Designing an antibody Fv against a bacterial tRNA methyltransferase domain protein

The target is a bacterial tRNA (guanine-N(1)-)-methyltransferase C-terminal domain-containing protein.

Target sequence: MQSDAVPLALDVALVHYPVVNKTGETIGAALTNLDLHDIARACRTFGVGRFYVVTPHHDQQGMIREILAHWRTGHGARANPDRSAALALVRICPDLDSLYAAVTAERGQRPTILATSARAGGKSWTFDRSKSAIAAGGPMLLLFGTAWGLAPEVLAGVDGVLPPIVGPDISYNHISVRSAVAIVLDRLLGIRS

Starting Fv, numbered sequentially along each chain: VH: QVQLVESGGGVVQPGGSLRLSCAASGFTFSDSEMHWVRQVPGKGLEWVAIIGHDNTETYYADSVQGRFTISRDNSKKTLFLRMNSLRAEDTAVYYCAKASYVYQEADYWGQGTLVTVSS VL: DIQMTQSPSTLSASVGDRVTITCRASQGVSSFLAWYQQKPGKAPKLLIYKASTLESGVPSRFSGSGSGTEFTLTITSLQPEDFATYYCQQLLVGFTFGQGTKVEIK

Predicted structure:
């Protein structure tokens, strides 16, 4: 037996930027109940410490808390222990300042903050550099945006931006956020055989 | 005032393809998630797919995964369903529906368009 | 997947009757349940969301109750326009509908 299961100093955040439309209705980036489950499972698979969901909308925060309560402590936990284990990683933050404070408190220091975006703005990090930083053991936080992507003020505050995920057909790039999380985690942490 | 109008239904042979459209009005289309739901004539409702605010956040029922593609054009306020490798069991009335924000229940529905898959 | 089973499949009732439709989930769904009404030849219409909250414009004779695995739609005084098929839907994991309950007026 070679491996010790040491928790990674790596966290993932999904950042929502809800808008209020002209009629006053609060709308948000899509986070279907299925996305929550799929991303949490990917995070658990790769040994991610926490999966933070950042949303300022109280009704969406309430929805996520109700899902978590069902699967972590209710009848769901007894019926599906694997789903309960994945959802145990989930934390809710109302904004980025709260996110950064929560990660800093949990990790004991400010993490290196990396974002995913097509717009690097001179802060480009390669996957190789990012893998090396993770291997060095310093805390790292990966930010993912939903349909509207990460806002420019978010990108201005990060330490680096990972390259976009592209395939051989560079004219087609329609990867869902749940797929982007899984692919980035595999590139950073995946075991190659 | 919310209106959803499906079109593009028709008769198609097994293995064929079809694209459904749903024209939306009476709300800011780009602000809403959207469903497709189908119903075999005389039978119950079956959820087919949901799409987020752009074409990157999609989910499908297992019965259509890999064969159907939900998409949207926000500039034209139009939802689409491309159906490939059609089977007899795909015969149904197809509804587009608006998802509510928090819990994503279908709060507004179109009138549906009939797709018939027969040889 | 979470399966949703409605009972009865069909019921007959008279105007003024109290009608109760049951929806059972194969696993607990907390309060993530909606009820829809579909009249013949028409699209479905949302009646109730979050198990018990009436959608705007729905008459107060409709009510929903339950949580976890067992849910109930009640019509306290059946009206002629309530002749329809009713569907429950779970929204905790995916968006699964029940098979429907047809309410026929005698």
């Amino acid at each position: 037996m070679q491996s010790d299961a040491v928790p990674l100093a790596l966290d993932v955040a999904l950042v929502h930027y809800p808008v209020v439309n002209k009629t006053g209705e609060t709308i948000g980036a899509a986070l279907t109940n299925l996305d929550l489950h799929d991303i949490a499972r990917a995070c658990r698979t790769f040994g991610v410490g926490r999966f933070y969901v950042v949303t300022p909308h109280h009704d969406q925060q309430g929805m996520i808390r109700e899902i978590l309560a069902h699967w972590r402590t209710g009848h769901g936990a007894r019926a599906n222990p694997d789903r309960s284990a994945a959802l145990a990683l989930v934390r809710i933050c109302p904004d980025l300042d709260s996110l950064y404070a929560a990660v800093t408190a949990e990790r004991g220091q400010r993490p290196t903050i990396l974002a995913t975006s097509a717009r690097a703005g001179g802060k480009s990090w390669t996957f190789d550099r990012s893998k090396s930083a993770i291997a060095a053991g310093g805390p790292m936080l990966l930010l993912f945006g939903t349909a509207w992507g990460l806002a420019p003020e978010v990108l201005a505050g990060v330490d680096g931006v990972l390259p976009p995920i592209v395939g051989p057909d560079i004219s087609y790039n329609h990867i869902s956020v749940r797929s982007a999380v899984a692919i980035v985690l595999d590139r950073l942490l995946g075991i190659r055989s | 005032q919310v209106q959803l109008v499906e079109s593009g239904g028709g008769v198609v042979q097994p293995g064929g393809s079809l694209r459904l459209s749903c024209a939306a009005s009476g709300f800011t289309f780009s602000d809403s998630e959207m469903h497709w739901v189908r119903q075999v004539p005389g039978k119950g409702l079956e959820w087919v797919a949901i799409i987020g605010h752009d074409n990157t956040e999609t989910y499908y029922a297992d019965s259509v995964q890999g064969r159907f593609t939900i998409s949207r054009d926000n500039s034209k306020k139009t939802l689409f369903l491309r159906m490939n490798s059609l089977r007899a069991e795909d015969t149904a009335v197809y509804y587009c529906a608006k998802a509510s924000y928090v819990y994503q229940e279908a709060d507004y529905w179109g009138q549906g368009t009939l797709v018939t898959v027969s040889s | 997947d979470i399966q949703m089973t409605q009972s009865p499949s069909t019921l007959s009732a008279s105007v003024g009757d109290r009608v109760t439709i049951t929806c059972r989930a194969s696993q607990g769904v907390s309060s993530f349940l909606a009820w829809y009404q579909q009249k013949p030849g028409k699209a479905p219409k949302l009646l109730i969301y979050k198990a018990s909250t009436l959608e705007s414009g729905v008459p107060s004779r409709f009510s929903g109750s339950g949580s976890g695995t067992e849910f109930t739609l009640t019509i306290t005084s059946l009206q002629p326009e309530d002749f329809a098929t009713y569907y429950c839907q779970q929204l905790l994991v995916g968006f699964t509908f029940g098979q429907g309950t047809k309410v026929e007026i005698k």

All structures and outcomes here are computed rather than measured, so real binding may differ.

Step 1 swaps Q to L at VH position 104 and L to I at VL position 92. The pair ranks better and becomes the current lead. The starting Fv could not be placed reliably on the target. Now VH L104 rests against target T32, while VL I92 lies against target H70 and hydrogen-bonds to H37 through its own backbone. Either swap could be responsible.

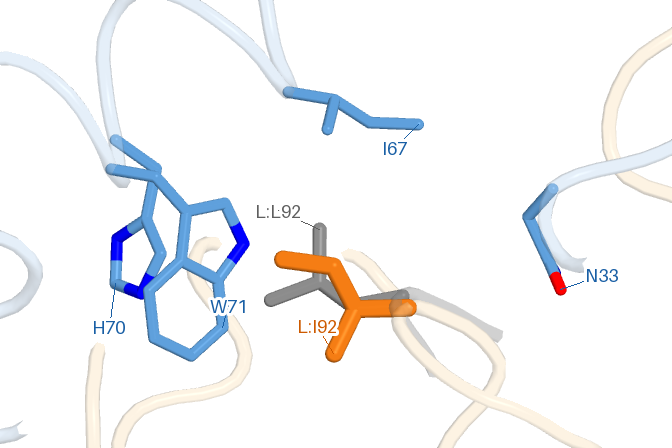
L to I at VL 92 near target N33, I67, H70 and W71, with the old side chain gray, the new one orange and target residues blue. Only one of the repeated predictions is pictured each time, with dashes for its possible hydrogen bonds; a bond that most other predictions lack is treated as absent in the text.

Step 2 swaps H to D at VH position 53, which is expected to hurt, so the lead stands. The histidine only grazes target A29 and A30, and the aspartate only grazes I27 and A147. VH Y59 even gains contact with target D35, so the contacts don't explain the loss.

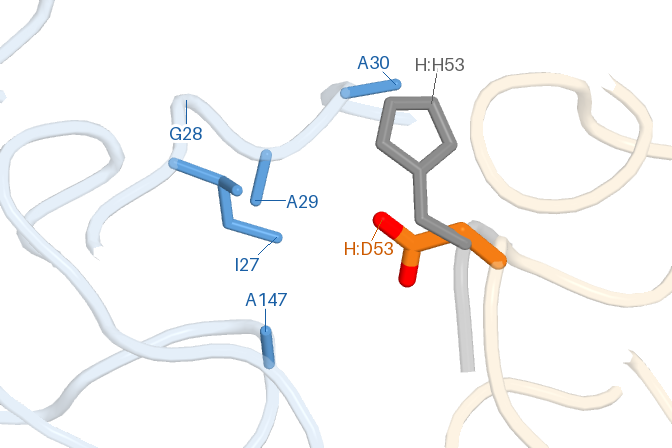
H to D at VH 53, near target I27, A29, A30 and A147.

Step 3 swaps E to N at VH position 33, V to A at VH 102, L to E at VH 104 and L to T at VL 91. The predicted effect is positive, and all four carry forward. Where leucine simply leaned on target T32, VH E104 adds hydrogen bonds to T32 and N33, including the latter's backbone. VH N33 bonds to the backbone of target L31, where glutamate hardly reached the surface. VH A102 keeps target D59 but gives up Q60 and M63, and VL 91 keeps its backbone bond to target N33. This stretch of the target seems to suit polar partners, though no swap is isolated.

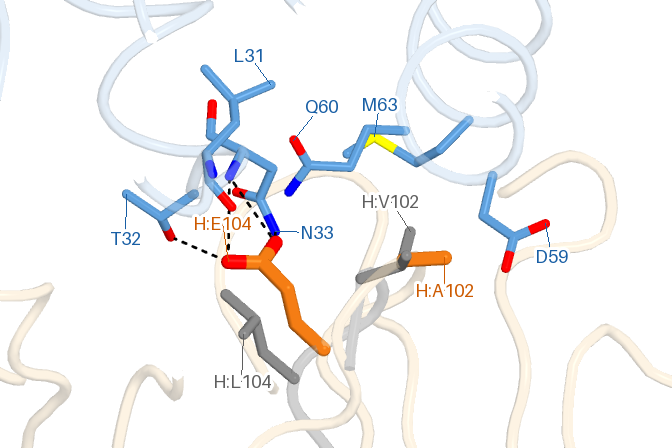
V to A at VH 102 and L to E at VH 104, with target T32, N33, D59, Q60 and M63.

Step 4 swaps N to M at VH position 33, T to Y at VH 56, V to N at VL 29 and S to H at VL 30. The variant ranks far worse and is dropped. It has no dependable placement, so we can only see what was at stake: the bond from VH N33 to target L31, the fit of VH T56 against target H174 and S176, and the bond from VL S30 to target E66. Larger side chains may not fit these spots.

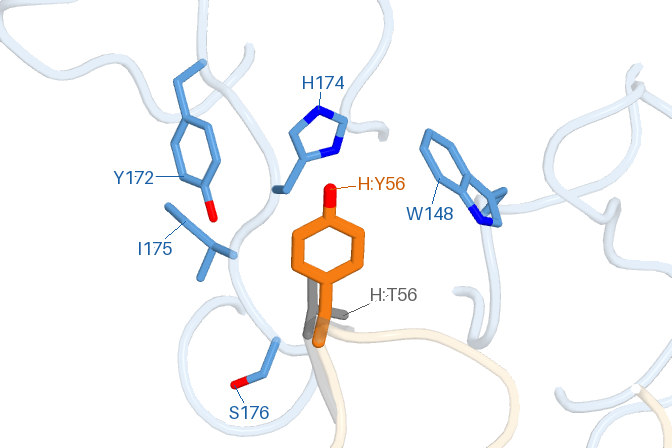
T to Y at VH 56, with target W148, Y172, H174 and S176.

Step 5 swaps Y to L at VH position 103, V to I at VL 29, F to Y at VL 32 and I to P at VL 92. This is predicted to be very harmful, and the lead stays. The docking again becomes uncertain. Leucine cannot reproduce the hydrogen bond from VH Y103 to target E66, and proline may distort the VL backbone that bonds to target H37, but the blame cannot be apportioned.

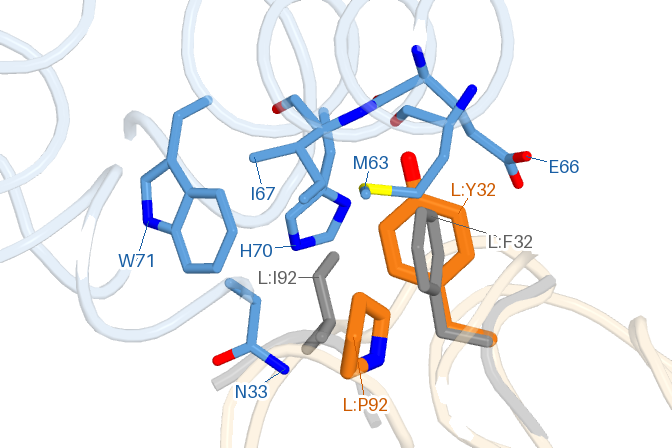
F to Y at VL 32 and I to P at VL 92, laid onto the earlier design's pose beside target M63, E66, I67, H70 and W71.

Step 6 swaps Y to F at VH position 59, Y to A at VH 101, S to I at VL 31 and F to L at VL 95. The result is predicted to bind far worse and is discarded. No clear binding mode emerges. In the lead, VH Y59 hydrogen-bonds to target L34, D35 and D38, VH Y101 to target H57, and VL S31 to target E66. Removing all their hydroxyls at once is a plausible cause.

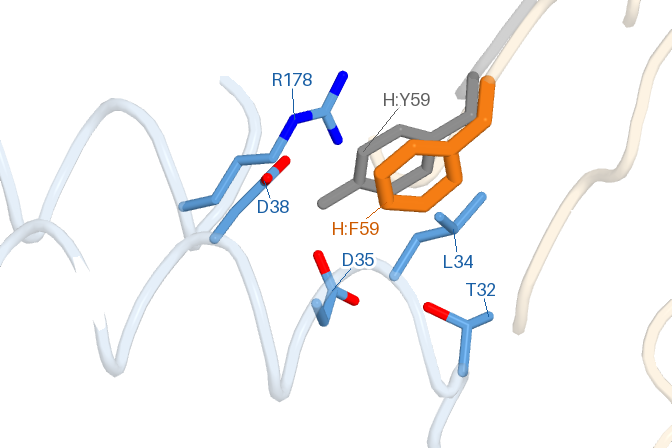
Y to F at VH 59, with target T32, L34, D35, D38 and R178.

Step 7 makes four VL swaps: G to P at position 28, S to V at 30, F to Y at 32 and I to V at 92. The predicted effect is strongly negative, and none is kept. VL P28 covers more surface but loses the backbone bond to target H70. VL V30 lets go of target E66, while VL Y32 bonds to E66 but leaves I67. The shorter VL V92 no longer reaches target H70 and W71, and VH N33 loses its bond to target L31. The new contacts apparently cannot repay these losses.

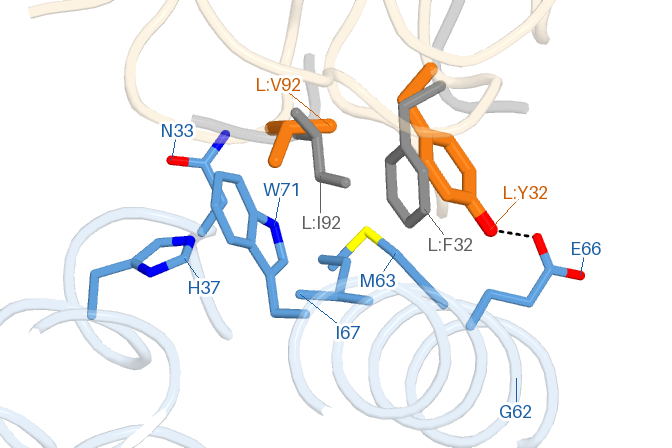
I to V at VL 92 and F to Y at VL 32, with target H37, M63, E66, I67 and W71.

Step 8 swaps G to A at VL position 28. It is predicted to be harmless, ranking about the same, and the lead keeps glycine. The backbone bond to target H70 survives and the methyl meets H75, while VL S30 loses some packing against target E66 and VH T56 against target S176. There seems to be room for a small side chain, with little to gain.

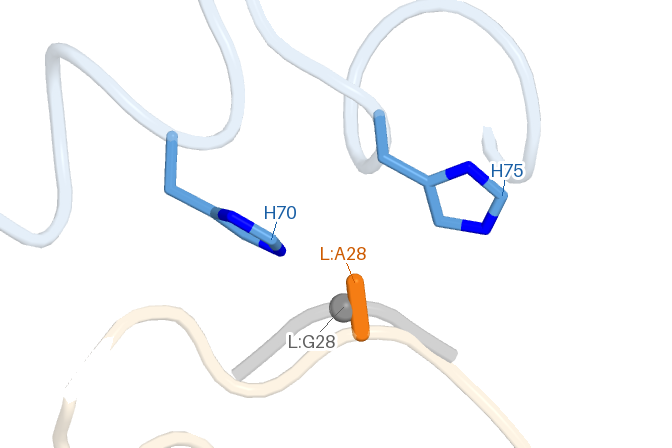
G to A at VL 28, with target H70 and H75.

Step 9 swaps S to T at VL position 30. This ranks far worse, so serine stays. The serine hydrogen-bonds to target E66 and nestles against E66 and H70, whereas with threonine the Fv cannot be positioned with any certainty. Since the hydroxyl is retained, the likely trouble is the extra methyl, either crowding the target helix or altering the loop.

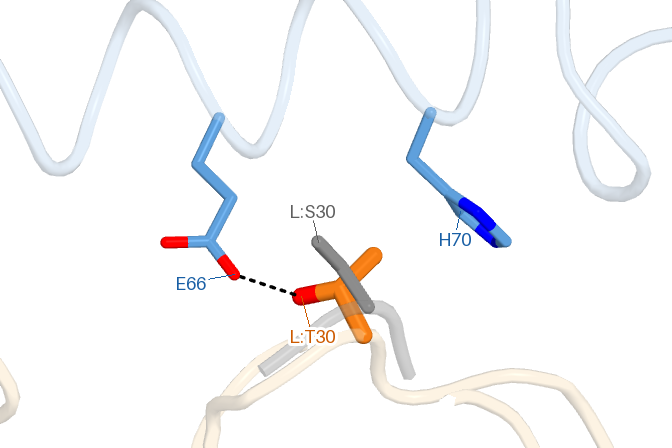
S to T at VL 30, with target E66 and H70.

Step 10 makes four VH swaps: H to D at position 53, T to P at 56, E to N at 57 and Y to Q at 101. Together they are expected to help, giving a new lead. VH E57 sat close to target D35, acid against acid, and the neutral N57 hydrogen-bonds to it instead. That relief is an attractive explanation, though it is not tested alone. VH P56 keeps target H174 and trades S176 for I175, and VH Q101 retains the backbone bond to target Q60 without the ring's packing. VH D53, now against target A29, was unfavorable alone in step 2, so it may be a passenger or may depend on its new neighbors.

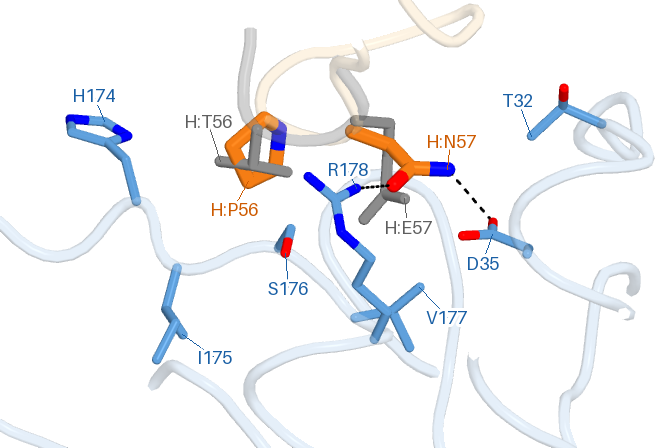
E to N at VH 57 and T to P at VH 56, with target D35, H174, I175, S176 and V177.

Step 11 swaps I to S at VL position 92. It is expected to hurt badly and is not kept. Serine preserves the backbone bond to target H37 and adds a hydrogen bond to W71, but isoleucine's packing against the H70 and W71 rings is gone. Farther off, VH Y59 loses its bond to target D38, and VH Q101 its bond to target Q60. Nonpolar bulk appears to be worth more here than another hydrogen bond, consistent with the valine in step 7.

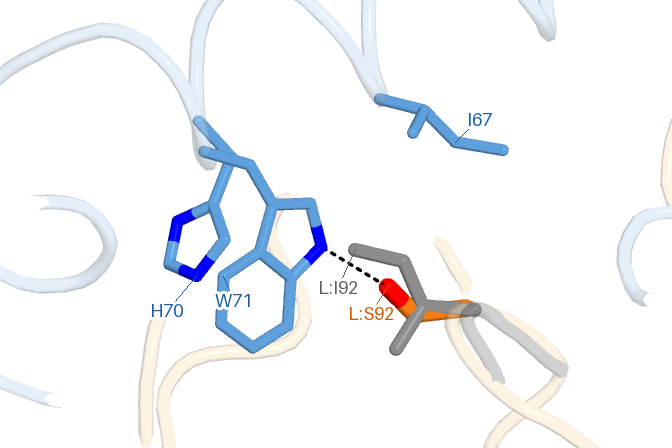
I to S at VL 92, with target I67, H70 and W71.

Step 12 swaps E to Y at VH position 105. The variant is predicted to bind better and takes the lead. Neither residue touches the target consistently. Elsewhere, VH D53 and N55 gain hydrogen bonds to the backbone of target A147, while VH P56 leaves target I175. The benefit is presumably indirect, perhaps through loop shape or reduced negative charge.

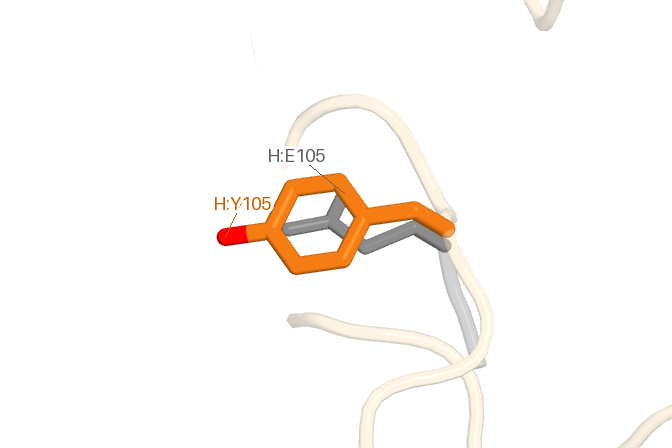
E to Y at VH 105, with no target residue close enough to draw.

Step 13 swaps D to Y at VH position 54 and N to Y at VH 57. The pair is predicted to be very harmful, and the lead is unchanged. Beforehand, VH D54 hydrogen-bonds to target W148 and VH N57 to target D35; afterwards, no convincing complex forms. Aromatic rings may be too large for one or both of these short-range polar contacts.

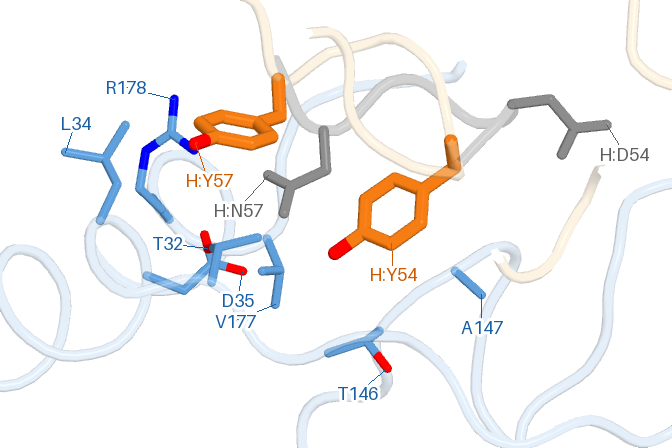
N to Y at VH 57 and D to Y at VH 54, with target D35, T146, A147, V177 and R178.

Step 14 swaps A to M at VH position 106. This is predicted to be helpful and carries forward. Neither side chain makes lasting contact with the target, but the loop's other contacts shift. VH Q101 gains a hydrogen bond to target Q60 and loses one to H57, and VH E104 settles against target N33. Some packing on target M63 and W148 is lost. Methionine may support CDR-H3 from within the Fv, though the contacts don't establish that.

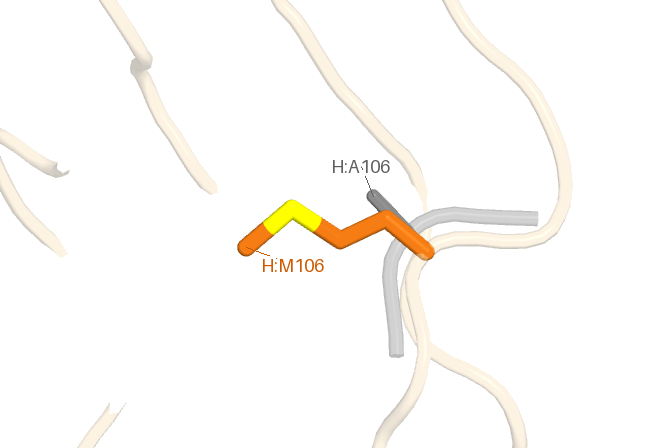
A to M at VH 106, with no target residue near enough to show.

Step 15 swaps N to Q at VH position 57, E to D at VH 104, S to N at VL 30 and F to M at VL 95. The set ranks far worse and is dropped. Much is preserved: VH Q57 still bonds to target D35, VH D104 to target T32 and N33, and VL M95 still meets target L34. The clearest change is at target E66, where VL N30 bonds to the backbone instead of the side chain and VL S31 loses its bonds. That echoes step 9, although the other swaps may contribute.

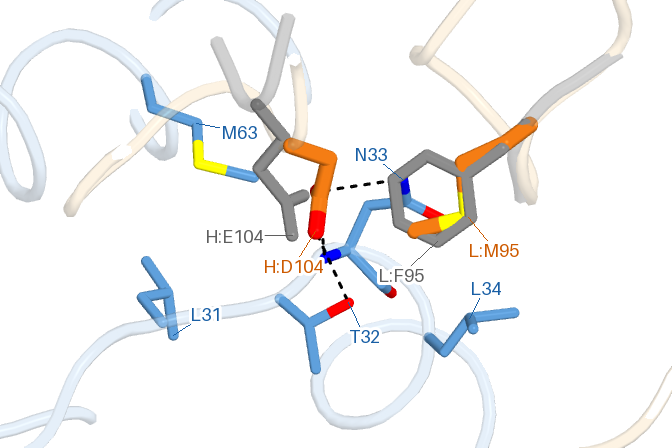
E to D at VH 104 and F to M at VL 95, with target L31, T32, N33, L34 and M63.

Step 16 swaps D to E at VH position 54, T to I at VH 58, V to L at VL 29 and G to T at VL 94. The predicted effect is strongly negative, so the lead holds. VL G94 had a backbone bond to target N33, which threonine only brushes, perhaps because the loop needs glycine's flexibility. VH E54 lies against target W148 and bonds through its backbone rather than its side chain. Contacts at the other two positions are unchanged, and no single culprit is established.

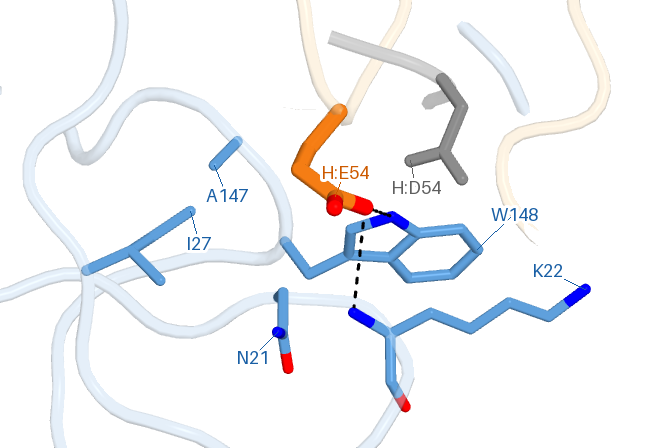
D to E at VH 54, with target K22, I27, A147 and W148.

Step 17 swaps V to D at VL position 93. It is predicted to bind worse, and valine stays. Valine sits against target H37, W71 and R83. Aspartate keeps H37 and forms a salt bridge with R83 but loses W71. The ion pair probably fails to repay the lost packing and the cost of stripping water from a carboxylate.

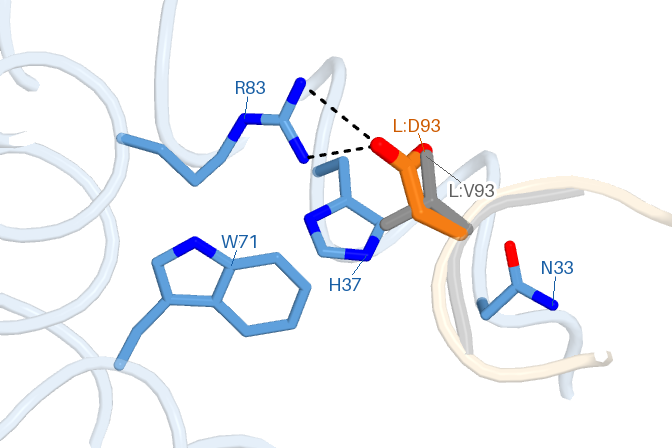
V to D at VL 93, with target N33, H37, W71 and R83.

The best design overall is the lead from step 14, which ranks far better than the start and has a confidently predicted interface. It carries N33, D53, P56, N57, Q101, A102, E104, Y105 and M106 in VH, and T91 and I92 in VL.

Final design: VH: QVQLVESGGGVVQPGGSLRLSCAASGFTFSDSNMHWVRQVPGKGLEWVAIIGDDNPNTYYADSVQGRFTISRDNSKKTLFLRMNSLRAEDTAVYYCAKASQAYEYMDYWGQGTLVTVSS VL: DIQMTQSPSTLSASVGDRVTITCRASQGVSSFLAWYQQKPGKAPKLLIYKASTLESGVPSRFSGSGSGTEFTLTITSLQPEDFATYYCQQTIVGFTFGQGTKVEIK

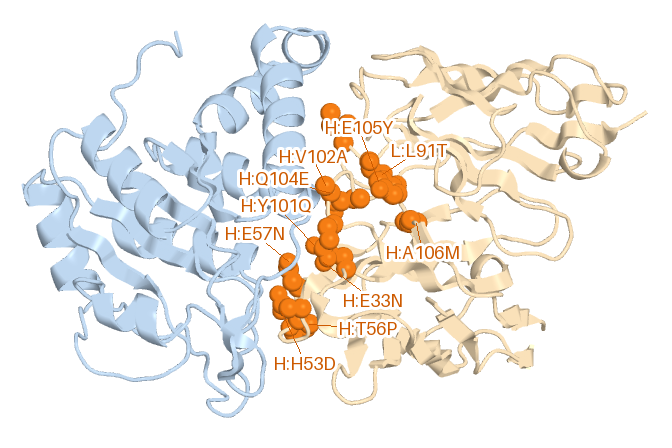
The whole final complex, with the target pale blue, the binder pale orange and side chains that differ from the start as orange spheres.

Along target L31 to D35, the predictions favor hydrogen-bonding partners: VH N33 for the L31 backbone, VH E104 for target T32 and N33, and VH Y59 with a neutral VH N57 for target D35. The backbones of VL T91 and G94 also hold target N33, and VL F95 covers target L34. Short polar residues at VH 53 to 55 suit target A147 and W148. VH Q101 and A102 meet target Q60 and D59, while tyrosine at VH 105 and methionine at VH 106 seem to help indirectly.

Along the target helix from M63 to W71, the predictions favor hydroxyls around E66, from VL S30, VL S31 and VH Y103, with VL F32 packed alongside and aliphatic VL I92 and V93 against target W71. Single swaps argue against enlarging VL S30 even to threonine, and against trading the packing at VL 92 or 93 for a hydrogen bond or salt bridge. Less certainly, because those swaps came in groups, the predictions also disfavor an acid facing target D35, bulky rings at VH 54, 56 or 57, and replacing the glycine at VL 94.